User: The target is a bacterial CHP02436-containing protein, possibly just one domain of it. The site is a mostly helical surface together with the N-terminal segment and a short loop, and the binder is a nanobody.

Target sequence: MTPPFDICDRAFQFSIRVVKLCSFLHKISGVAREISKQLIRSGTSIGANVEESRAAQSPADFIHKLEIALKEARETRYWLKLIVATAIVPERRLLSLLSEINELMNIIAAIIIKSKQNRTKPF

Starting nanobody: QLQLVESGGGLVQAGGSLRLSCTASGSPIGMGWFRQGPGKEREFVAYIIVFSGITYYADSVKGRFTISRDNAKNTLYLQMNSLKSEDTAVYYCAALDLLDHRLSIVWGKGTRVTVSS

The predicted pose of the binder on its target:
Amino acid sequence: MTPPFDICDRAFQFSIRVVKLCSFLHKISGVAREISKQLIRSGTSIGANVEESRAAQSPADFIHKLEIALKEARETRYWLKLIVATAIVPERRLLSLLSEINELMNIIAAIIIKSKQNRTKPF
Amino acid sequence: QLQLVESGGGLVQAGGSLRLSCTASGSPIGMGWFRQGPGKEREFVAYIIVFSGITYYADSVKGRFTISRDNAKNTLYLQMNSLKSEDTAVYYCAALDLLDHRLSIVWGKGTRVTVSS
């Protein structure tokens, strides 16, 4: 289990799991393959934007990168839920991945909120 | 830099209870407990997001451990009930801190918990 505070590593490990899932989906059917194209783009973009936030030039840039990561996380969760709802993959097989995307979203949101609060506080 | 001070560790009989405390010198995004047993890697125990109060637990401690926070005292608690020998470890408080636009993980020095049969 990745440490909950190492968001960069967690997002990278999540990306690995998405790539593996999409490799599986690619082999199932044409529909699964098309969904996998959307899922792999959004799912790997979370970690890419979290990594970019580490090189941010300002608090505004930092927030922007993380807001993109959060947007991509919401889209990723949508594709995972769609895969379950259409029975392409049984829910039990995706429970761990669904739990992790929710945790990532919660942590990223908390970081954004804190960063915005820091910008608006006097002194 | 955010500072973390743990306390409350000790020797306790199996089936007993113990409460750990961790006081922070600043305002972290999240705080949590990790533990390292003899010859084992450090593992996650429980975590709380300060802003929202959302909590997460490792499967091995669900139902037995409760994480909570006193915001006025800036103090994190871990209530450990129904303790088992497998819970023997050094317990570390950890926090996710944000300074300007840089994230860091801050660790306490640890407090030892020993569960005897």

How should I read the comparisons?

Reply: Every structure and outcome here is computed, and none comes from a binding measurement. Each step changes the nanobody and is compared with the working design, the best so far. Numbering runs sequentially along each chain rather than following an antibody scheme.

User: What does p.His101Leu do?

Reply: His101 lies against target Ala56, Ser58, Pro59 and Phe62 and hydrogen-bonds to the Ala56 backbone. With leucine, computed binding goes up, and the change is carried forward. Leu101 gives up Ala56 but keeps the other partners, suggesting that nonpolar packing against the proline and phenylalanine matters more than that hydrogen bond.

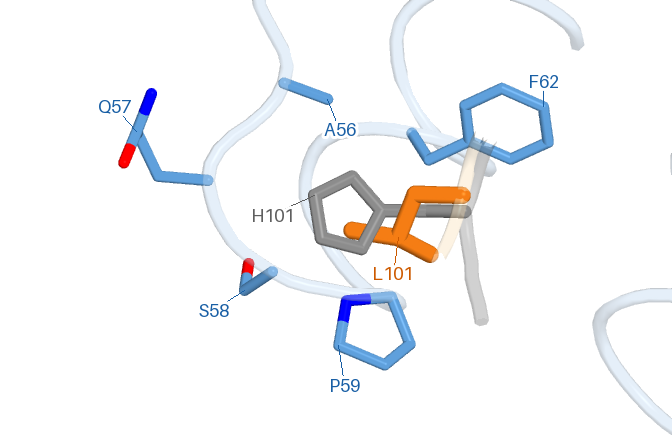
The p.His101Leu change near target Ala56, Ser58, Pro59 and Phe62, with the old side chain gray, the new one orange and target residues blue. Throughout, dashed lines are the polar contacts of just the one model drawn; a bond that most other predictions lack is treated as absent in the text.

User: What about p.Ser27Val + p.Ile49Trp + p.Tyr56Ser?

Reply: The Ser27 backbone bonds to target Lys114, Ile49 touches target Asn106 and Ile107, and Tyr56 touches target Glu103 while bonding to Asn106. Computed binding holds about level, so the working design stays. Val27 keeps the backbone bond and Ser56 loses steady contact. Trp49 reaches target Phe5, Ile7 and Ile107 and bonds to Glu103, perhaps compensating for the missing tyrosine.

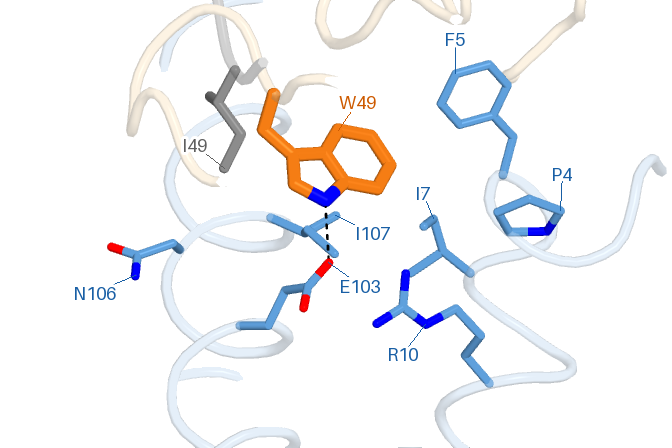
The p.Ile49Trp change among target Phe5, Ile7, Glu103 and Ile107.

User: And p.Met31Leu?

Reply: Met31 only grazes target Phe5. The modelled interface is essentially as good as before, and methionine stays. Leucine makes the same glancing contact, so there is probably little to gain from this swap.

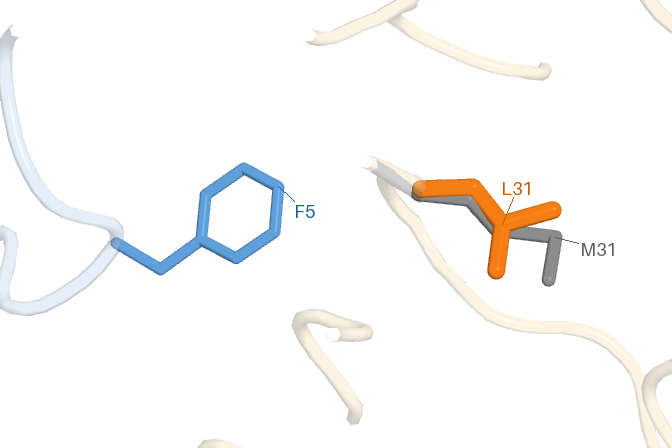
The p.Met31Leu change beside target Phe5.

User: How does p.Ser27Met + p.Gly32Tyr + p.Leu98Ile fare?

Reply: Ser27 has its backbone bond to target Lys114, Gly32 brushes target Phe5, and Leu98 rests on target Phe62, Lys114 and Ser115. Computed binding goes down sharply. The nanobody has no reliable placement, so new contacts cannot be read. Crowding by a ring in place of glycine is possible, but no change is isolated.

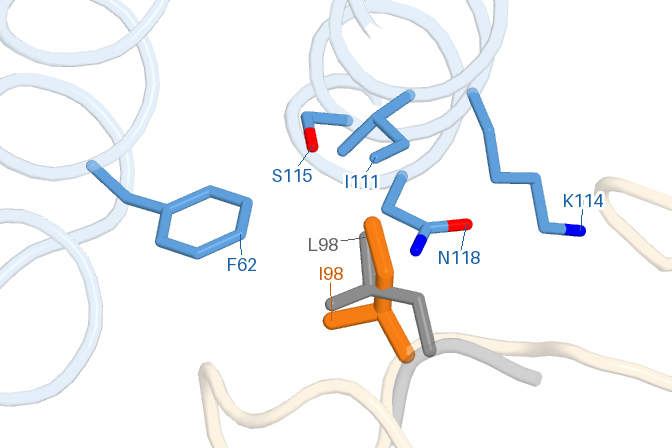
The p.Leu98Ile change near target Phe62, Lys114 and Ser115.

User: What happens with p.Tyr56Ile?

Reply: Tyr56 leans on target Glu103 and hydrogen-bonds to Asn106. The modelled interface deteriorates greatly, leaving the binding position uncertain. Isoleucine offers these polar partners no side-chain hydrogen bond. Serine is tolerated in the earlier combination, but may depend on the accompanying Trp49.

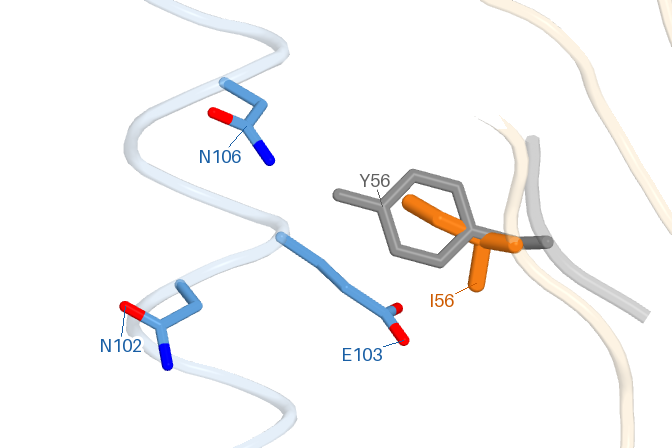
The p.Tyr56Ile change beside target Asn102, Glu103 and Asn106.

User: And p.Tyr56His?

Reply: The same tyrosine contacts with target Glu103 and Asn106 are at stake. Computed binding hardly moves, and tyrosine is retained. His56 touches and hydrogen-bonds to Glu103, which suggests that another polar ring can do a similar job.

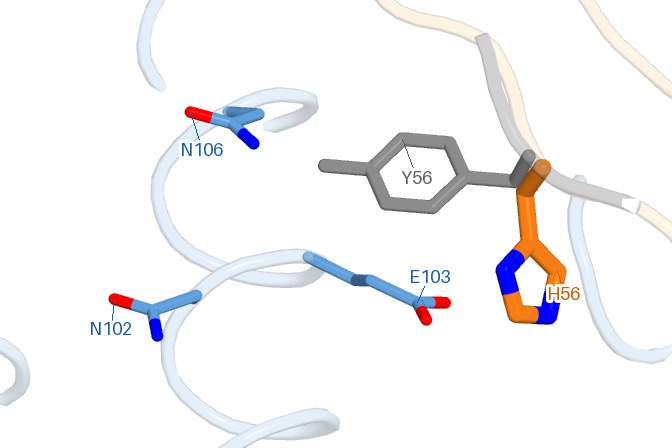
The p.Tyr56His change beside target Asn102, Glu103 and Asn106.

User: What comes of p.Ile29Val + p.Phe51Val + p.Leu99Arg?

Reply: Ile29 sits against target Ala110, Ile111 and Lys114, Phe51 meets target Ile113, and Leu99 has no consistent partner. The modelled interface improves, and all three changes enter the working design. Val29 keeps the same contacts, Val51 touches target Ala110 as well as Ile113, and Arg99 finds no steady partner. Compact side chains may fit this helix better, though the credit cannot be divided.

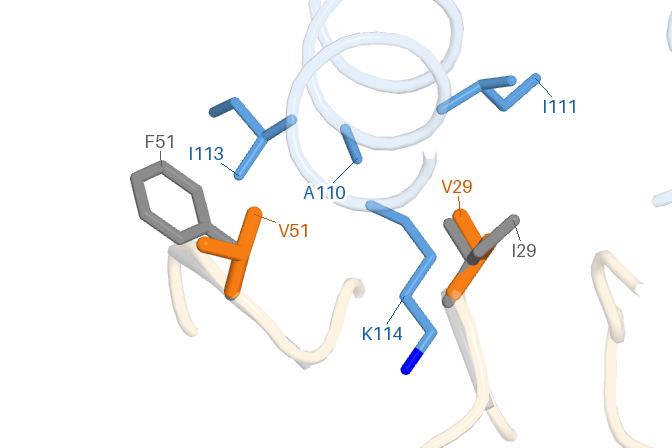
The p.Ile29Val + p.Phe51Val changes against target Ala110, Ile111, Ile113 and Lys114.

User: What about p.Gly30Lys + p.Ile49Ala + p.Tyr56Ala?

Reply: Gly30 skims target Phe5, while Ile49 and Tyr56 together cover target Glu103, Asn106 and Ile107. Computed binding goes far down, with no dependable arrangement of the complex. The alanines probably strip away packing, and lysine may bring a charge into nonpolar surroundings.

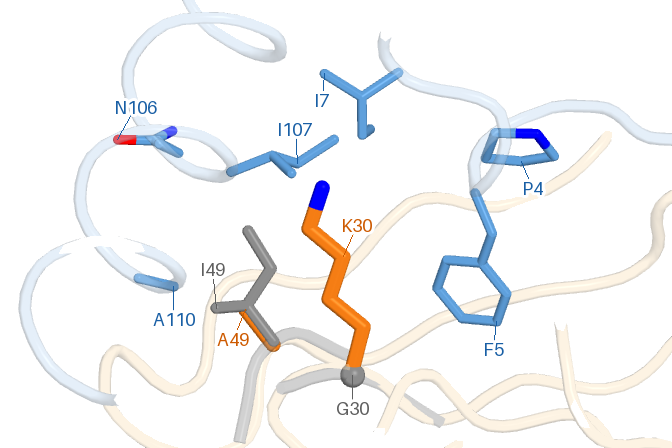
The p.Gly30Lys + p.Ile49Ala changes, overlaid on the earlier pose, near target Phe5, Asn106 and Ile107.

User: And p.Val29Lys + p.Met31Arg + p.Leu101Ile?

Reply: Val29 contacts target Ala110, Ile111 and Lys114, Met31 grazes target Phe5, and Leu101 covers target Ser58, Pro59 and Phe62. The modelled interface deteriorates severely, and no trustworthy pose emerges. Lys29 could be unwelcome on a nonpolar patch beside another lysine, although either companion change may contribute.

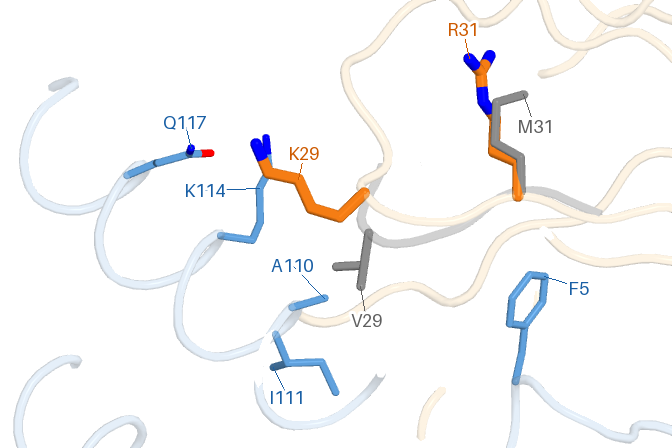
The p.Val29Lys + p.Met31Arg changes, overlaid on the earlier pose, near target Phe5, Ile111 and Lys114.

User: How does p.Gly30Tyr + p.Met31Trp + p.Val51Trp turn out?

Reply: Gly30 and Met31 lie just within reach of target Phe5, and Val51 meets target Ala110 and Ile113. Computed binding drops steeply. The prediction cannot settle on a placement, perhaps because three large rings overfill the space between the proteins.

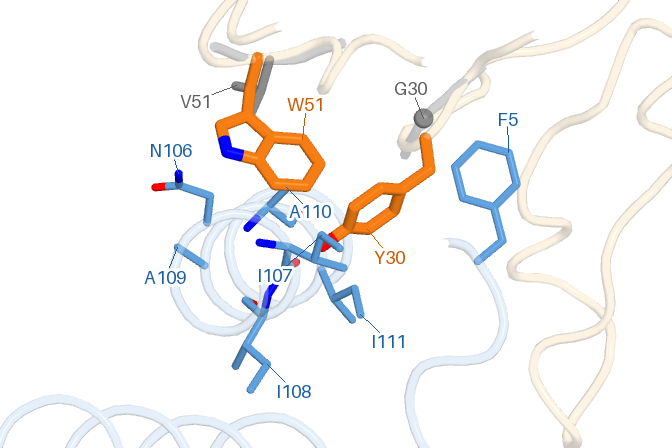
The p.Gly30Tyr + p.Val51Trp changes, overlaid on the earlier pose, near target Phe5, Ile107 and Ala110.

User: What does p.Val29Ile + p.Gly32Tyr + p.Leu101His do?

Reply: Val29 faces target Ala110, Ile111 and Lys114, Gly32 brushes target Phe5, and Leu101 faces target Ser58, Pro59 and Phe62. The modelled interface deteriorates by a wide margin. Ile29 and His101 keep those partners. Tyr32 and binder Trp107 now touch Phe5, while binder Tyr47 and Leu96 lose it. The new tyrosine may displace useful packing, and histidine also undoes an earlier gain.

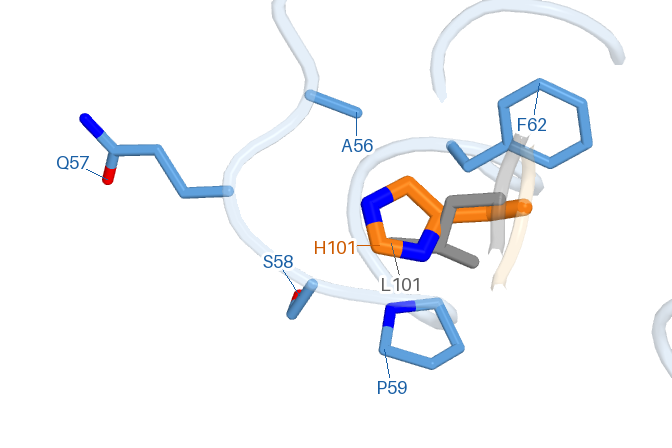
The p.Leu101His change near target Ser58, Pro59 and Phe62.

User: What about p.Ser27Asp?

Reply: Ser27 holds target Lys114 through its backbone. Computed binding is about the same, so serine stays. Asp27 keeps that bond and adds a salt bridge to the lysine. The attraction may only repay the cost of drawing the charges away from water.

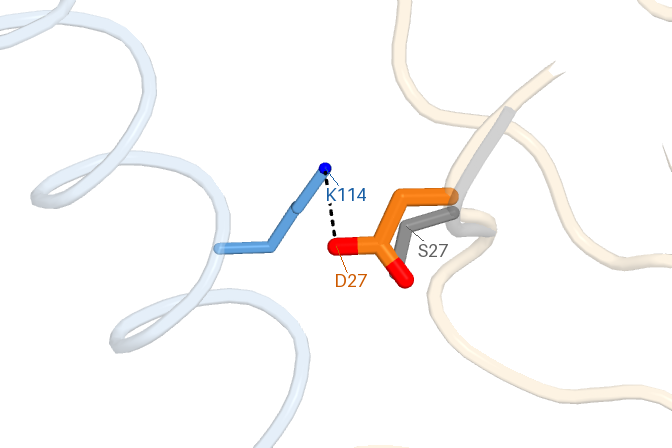
The p.Ser27Asp change beside target Lys114.

User: And p.Gly30Pro + p.Tyr56Arg + p.Leu101Ile?

Reply: Gly30 skims target Phe5, Tyr56 engages target Glu103 and Asn106, and Leu101 rests on target Ser58, Pro59 and Phe62. This step sends computed binding far down and leaves the contacts too uncertain to describe. Proline may distort the binder's loop, but its effect cannot be separated from the others.

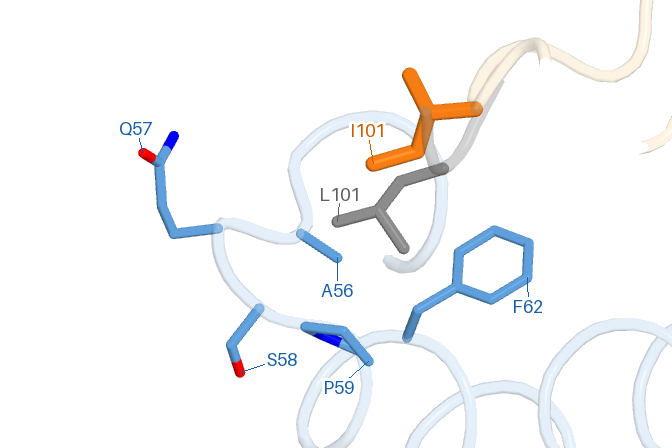
The p.Leu101Ile change, overlaid on the earlier pose, near target Ser58, Pro59 and Phe62.

User: What happens with p.Tyr47Val?

Reply: Tyr47 lies against target Pro4, Phe5 and Ile107 and hydrogen-bonds to Arg10 and Glu103. With valine the modelled interface deteriorates greatly, and the nanobody has no convincing position. Valine presumably lacks the reach to link the target's N-terminal segment to its helices, and it has no hydroxyl for those bonds.

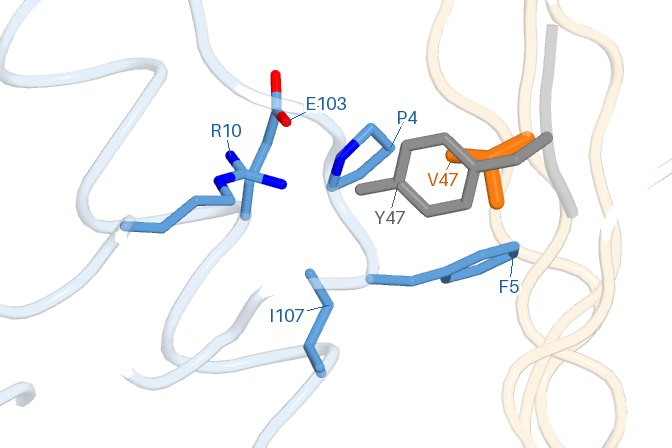
The p.Tyr47Val change among target Pro4, Phe5, Arg10, Glu103 and Ile107.

User: How does p.Leu96Asp fare?

Reply: Leu96 presses against target Phe5. Computed binding goes down heavily. Asp96 still touches the ring, but binder Tyr47 loses its bonds to target Arg10 and Glu103 and its contact with Ile107. A charge in this hydrophobic cluster probably unsettles its neighbours too.

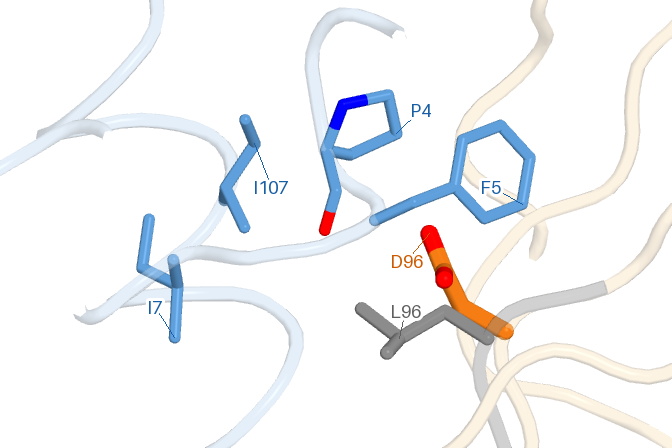
The p.Leu96Asp change near target Pro4, Phe5, Ile7 and Ile107.

User: What comes of p.Gly30Phe + p.Ile49Tyr + p.Tyr56Asn?

Reply: Gly30 scarcely reaches target Phe5, Ile49 meets target Asn106 and Ile107, and Tyr56 meets target Glu103 and Asn106. The modelled interface deteriorates sharply. Phe30 gains packing on Phe5, Tyr49 spreads along the helix, and both Tyr49 and Asn56 bond to Glu103. However, binder Tyr47, Val51 and Ile54 lose target Ile107, Ala110 and Asn106, respectively, so the added bulk may prop the surfaces apart.

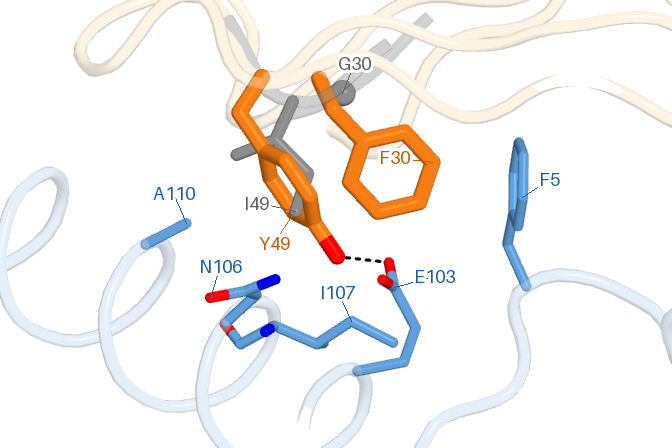
The p.Gly30Phe + p.Ile49Tyr changes near target Phe5, Glu103, Asn106 and Ile107.

User: And p.Val29Ser?

Reply: Val29 nestles against target Ala110, Ile111 and Lys114. Computed binding falls a long way, and no reliable pose remains. Since isoleucine and valine both cover this patch, serine is probably too small and polar for it.

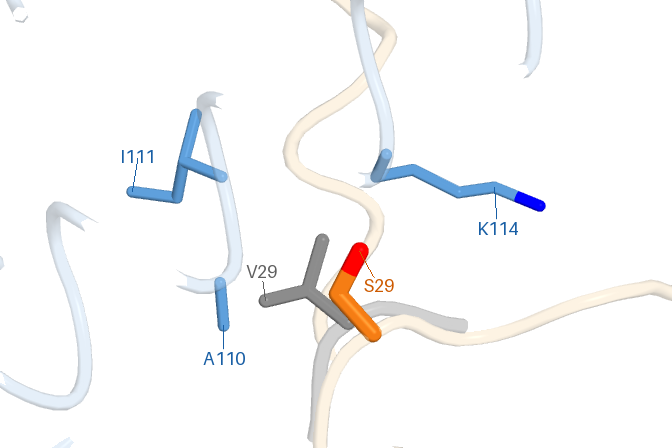
The p.Val29Ser change, overlaid on the earlier pose, near target Ala110, Ile111 and Lys114.

User: What about p.Gly30Ala?

Reply: Gly30 makes only glancing contact with target Phe5. The modelled interface improves, and alanine joins the working design. Its methyl group rests on Phe5, probably filling a small gap and perhaps steadying the loop. The poor results with larger residues here fit a tight space, although each comes with other changes.

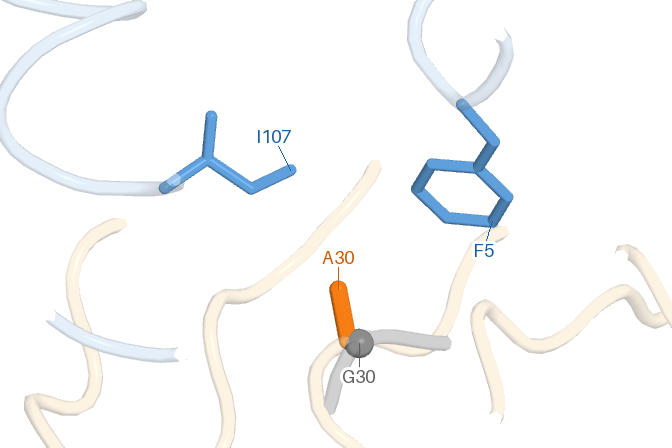
The p.Gly30Ala change beside target Phe5 and Ile107.

User: What does p.Ala94Arg + p.Leu98Ile + p.Arg102Tyr do?

Reply: Ala94 touches target Phe5, Leu98 contacts target Phe62, Lys114 and Ser115, and Arg102 grazes target Arg54. Computed binding goes down steeply, without a credible placement. A long, charged Arg94 may not fit beside Phe5. Ile98 appears in an earlier poor variant too, but neither change is tested alone.

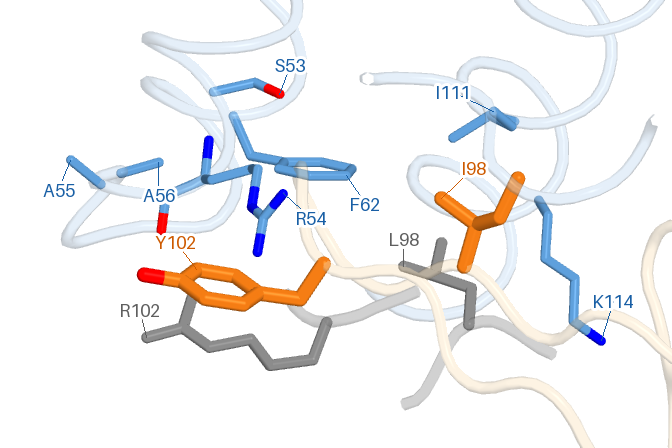
The p.Leu98Ile + p.Arg102Tyr changes, overlaid on the earlier pose, near target Arg54, Phe62 and Lys114.

User: Which design ranks best overall?

Reply: The one carrying p.Ile29Val + p.Gly30Ala + p.Phe51Val + p.Leu99Arg + p.His101Leu. Its computed binding is far above that of the start, and its interface is predicted with confidence.

Final nanobody: QLQLVESGGGLVQAGGSLRLSCTASGSPVAMGWFRQGPGKEREFVAYIIVVSGITYYADSVKGRFTISRDNAKNTLYLQMNSLKSEDTAVYYCAALDLRDLRLSIVWGKGTRVTVSS

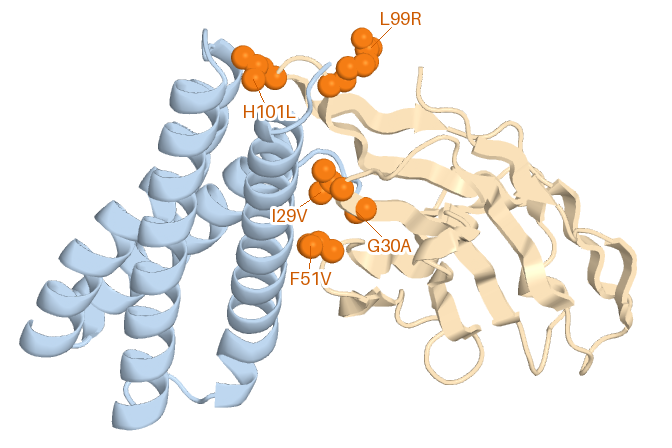
The whole final complex, with the target pale blue, the binder pale orange and side chains that differ from the start as orange spheres.

User: What does this target want from a binder?

Reply: The predictions favor a snug hydrophobic enclosure for target Phe5, formed by binder Ala30, Phe34, Tyr47, Ala94, Leu96 and Ile105. Single changes support alanine over glycine at 30, a nonpolar side chain at 96, and tyrosine at 47, which also bonds to target Arg10 and Glu103.

Along target Ala110 to Lys114, they favor aliphatic residues such as binder Val29 and, less certainly, Val51. Around target Phe62, binder Leu98 and Leu101 supply the packing. Beside target Glu103 and Asn106, binder Ile49 works with a hydrogen-bonding ring at 56, either tyrosine or histidine.

The predictions argue against charge at binder position 96, a small polar residue at 29, and aliphatic replacements at 47 or 56. Bulk at 30, 32 or 94 also looks risky, though that evidence comes only from combined changes. An added salt bridge or hydrogen bond need not raise computed binding, so preserving the close nonpolar fit comes first.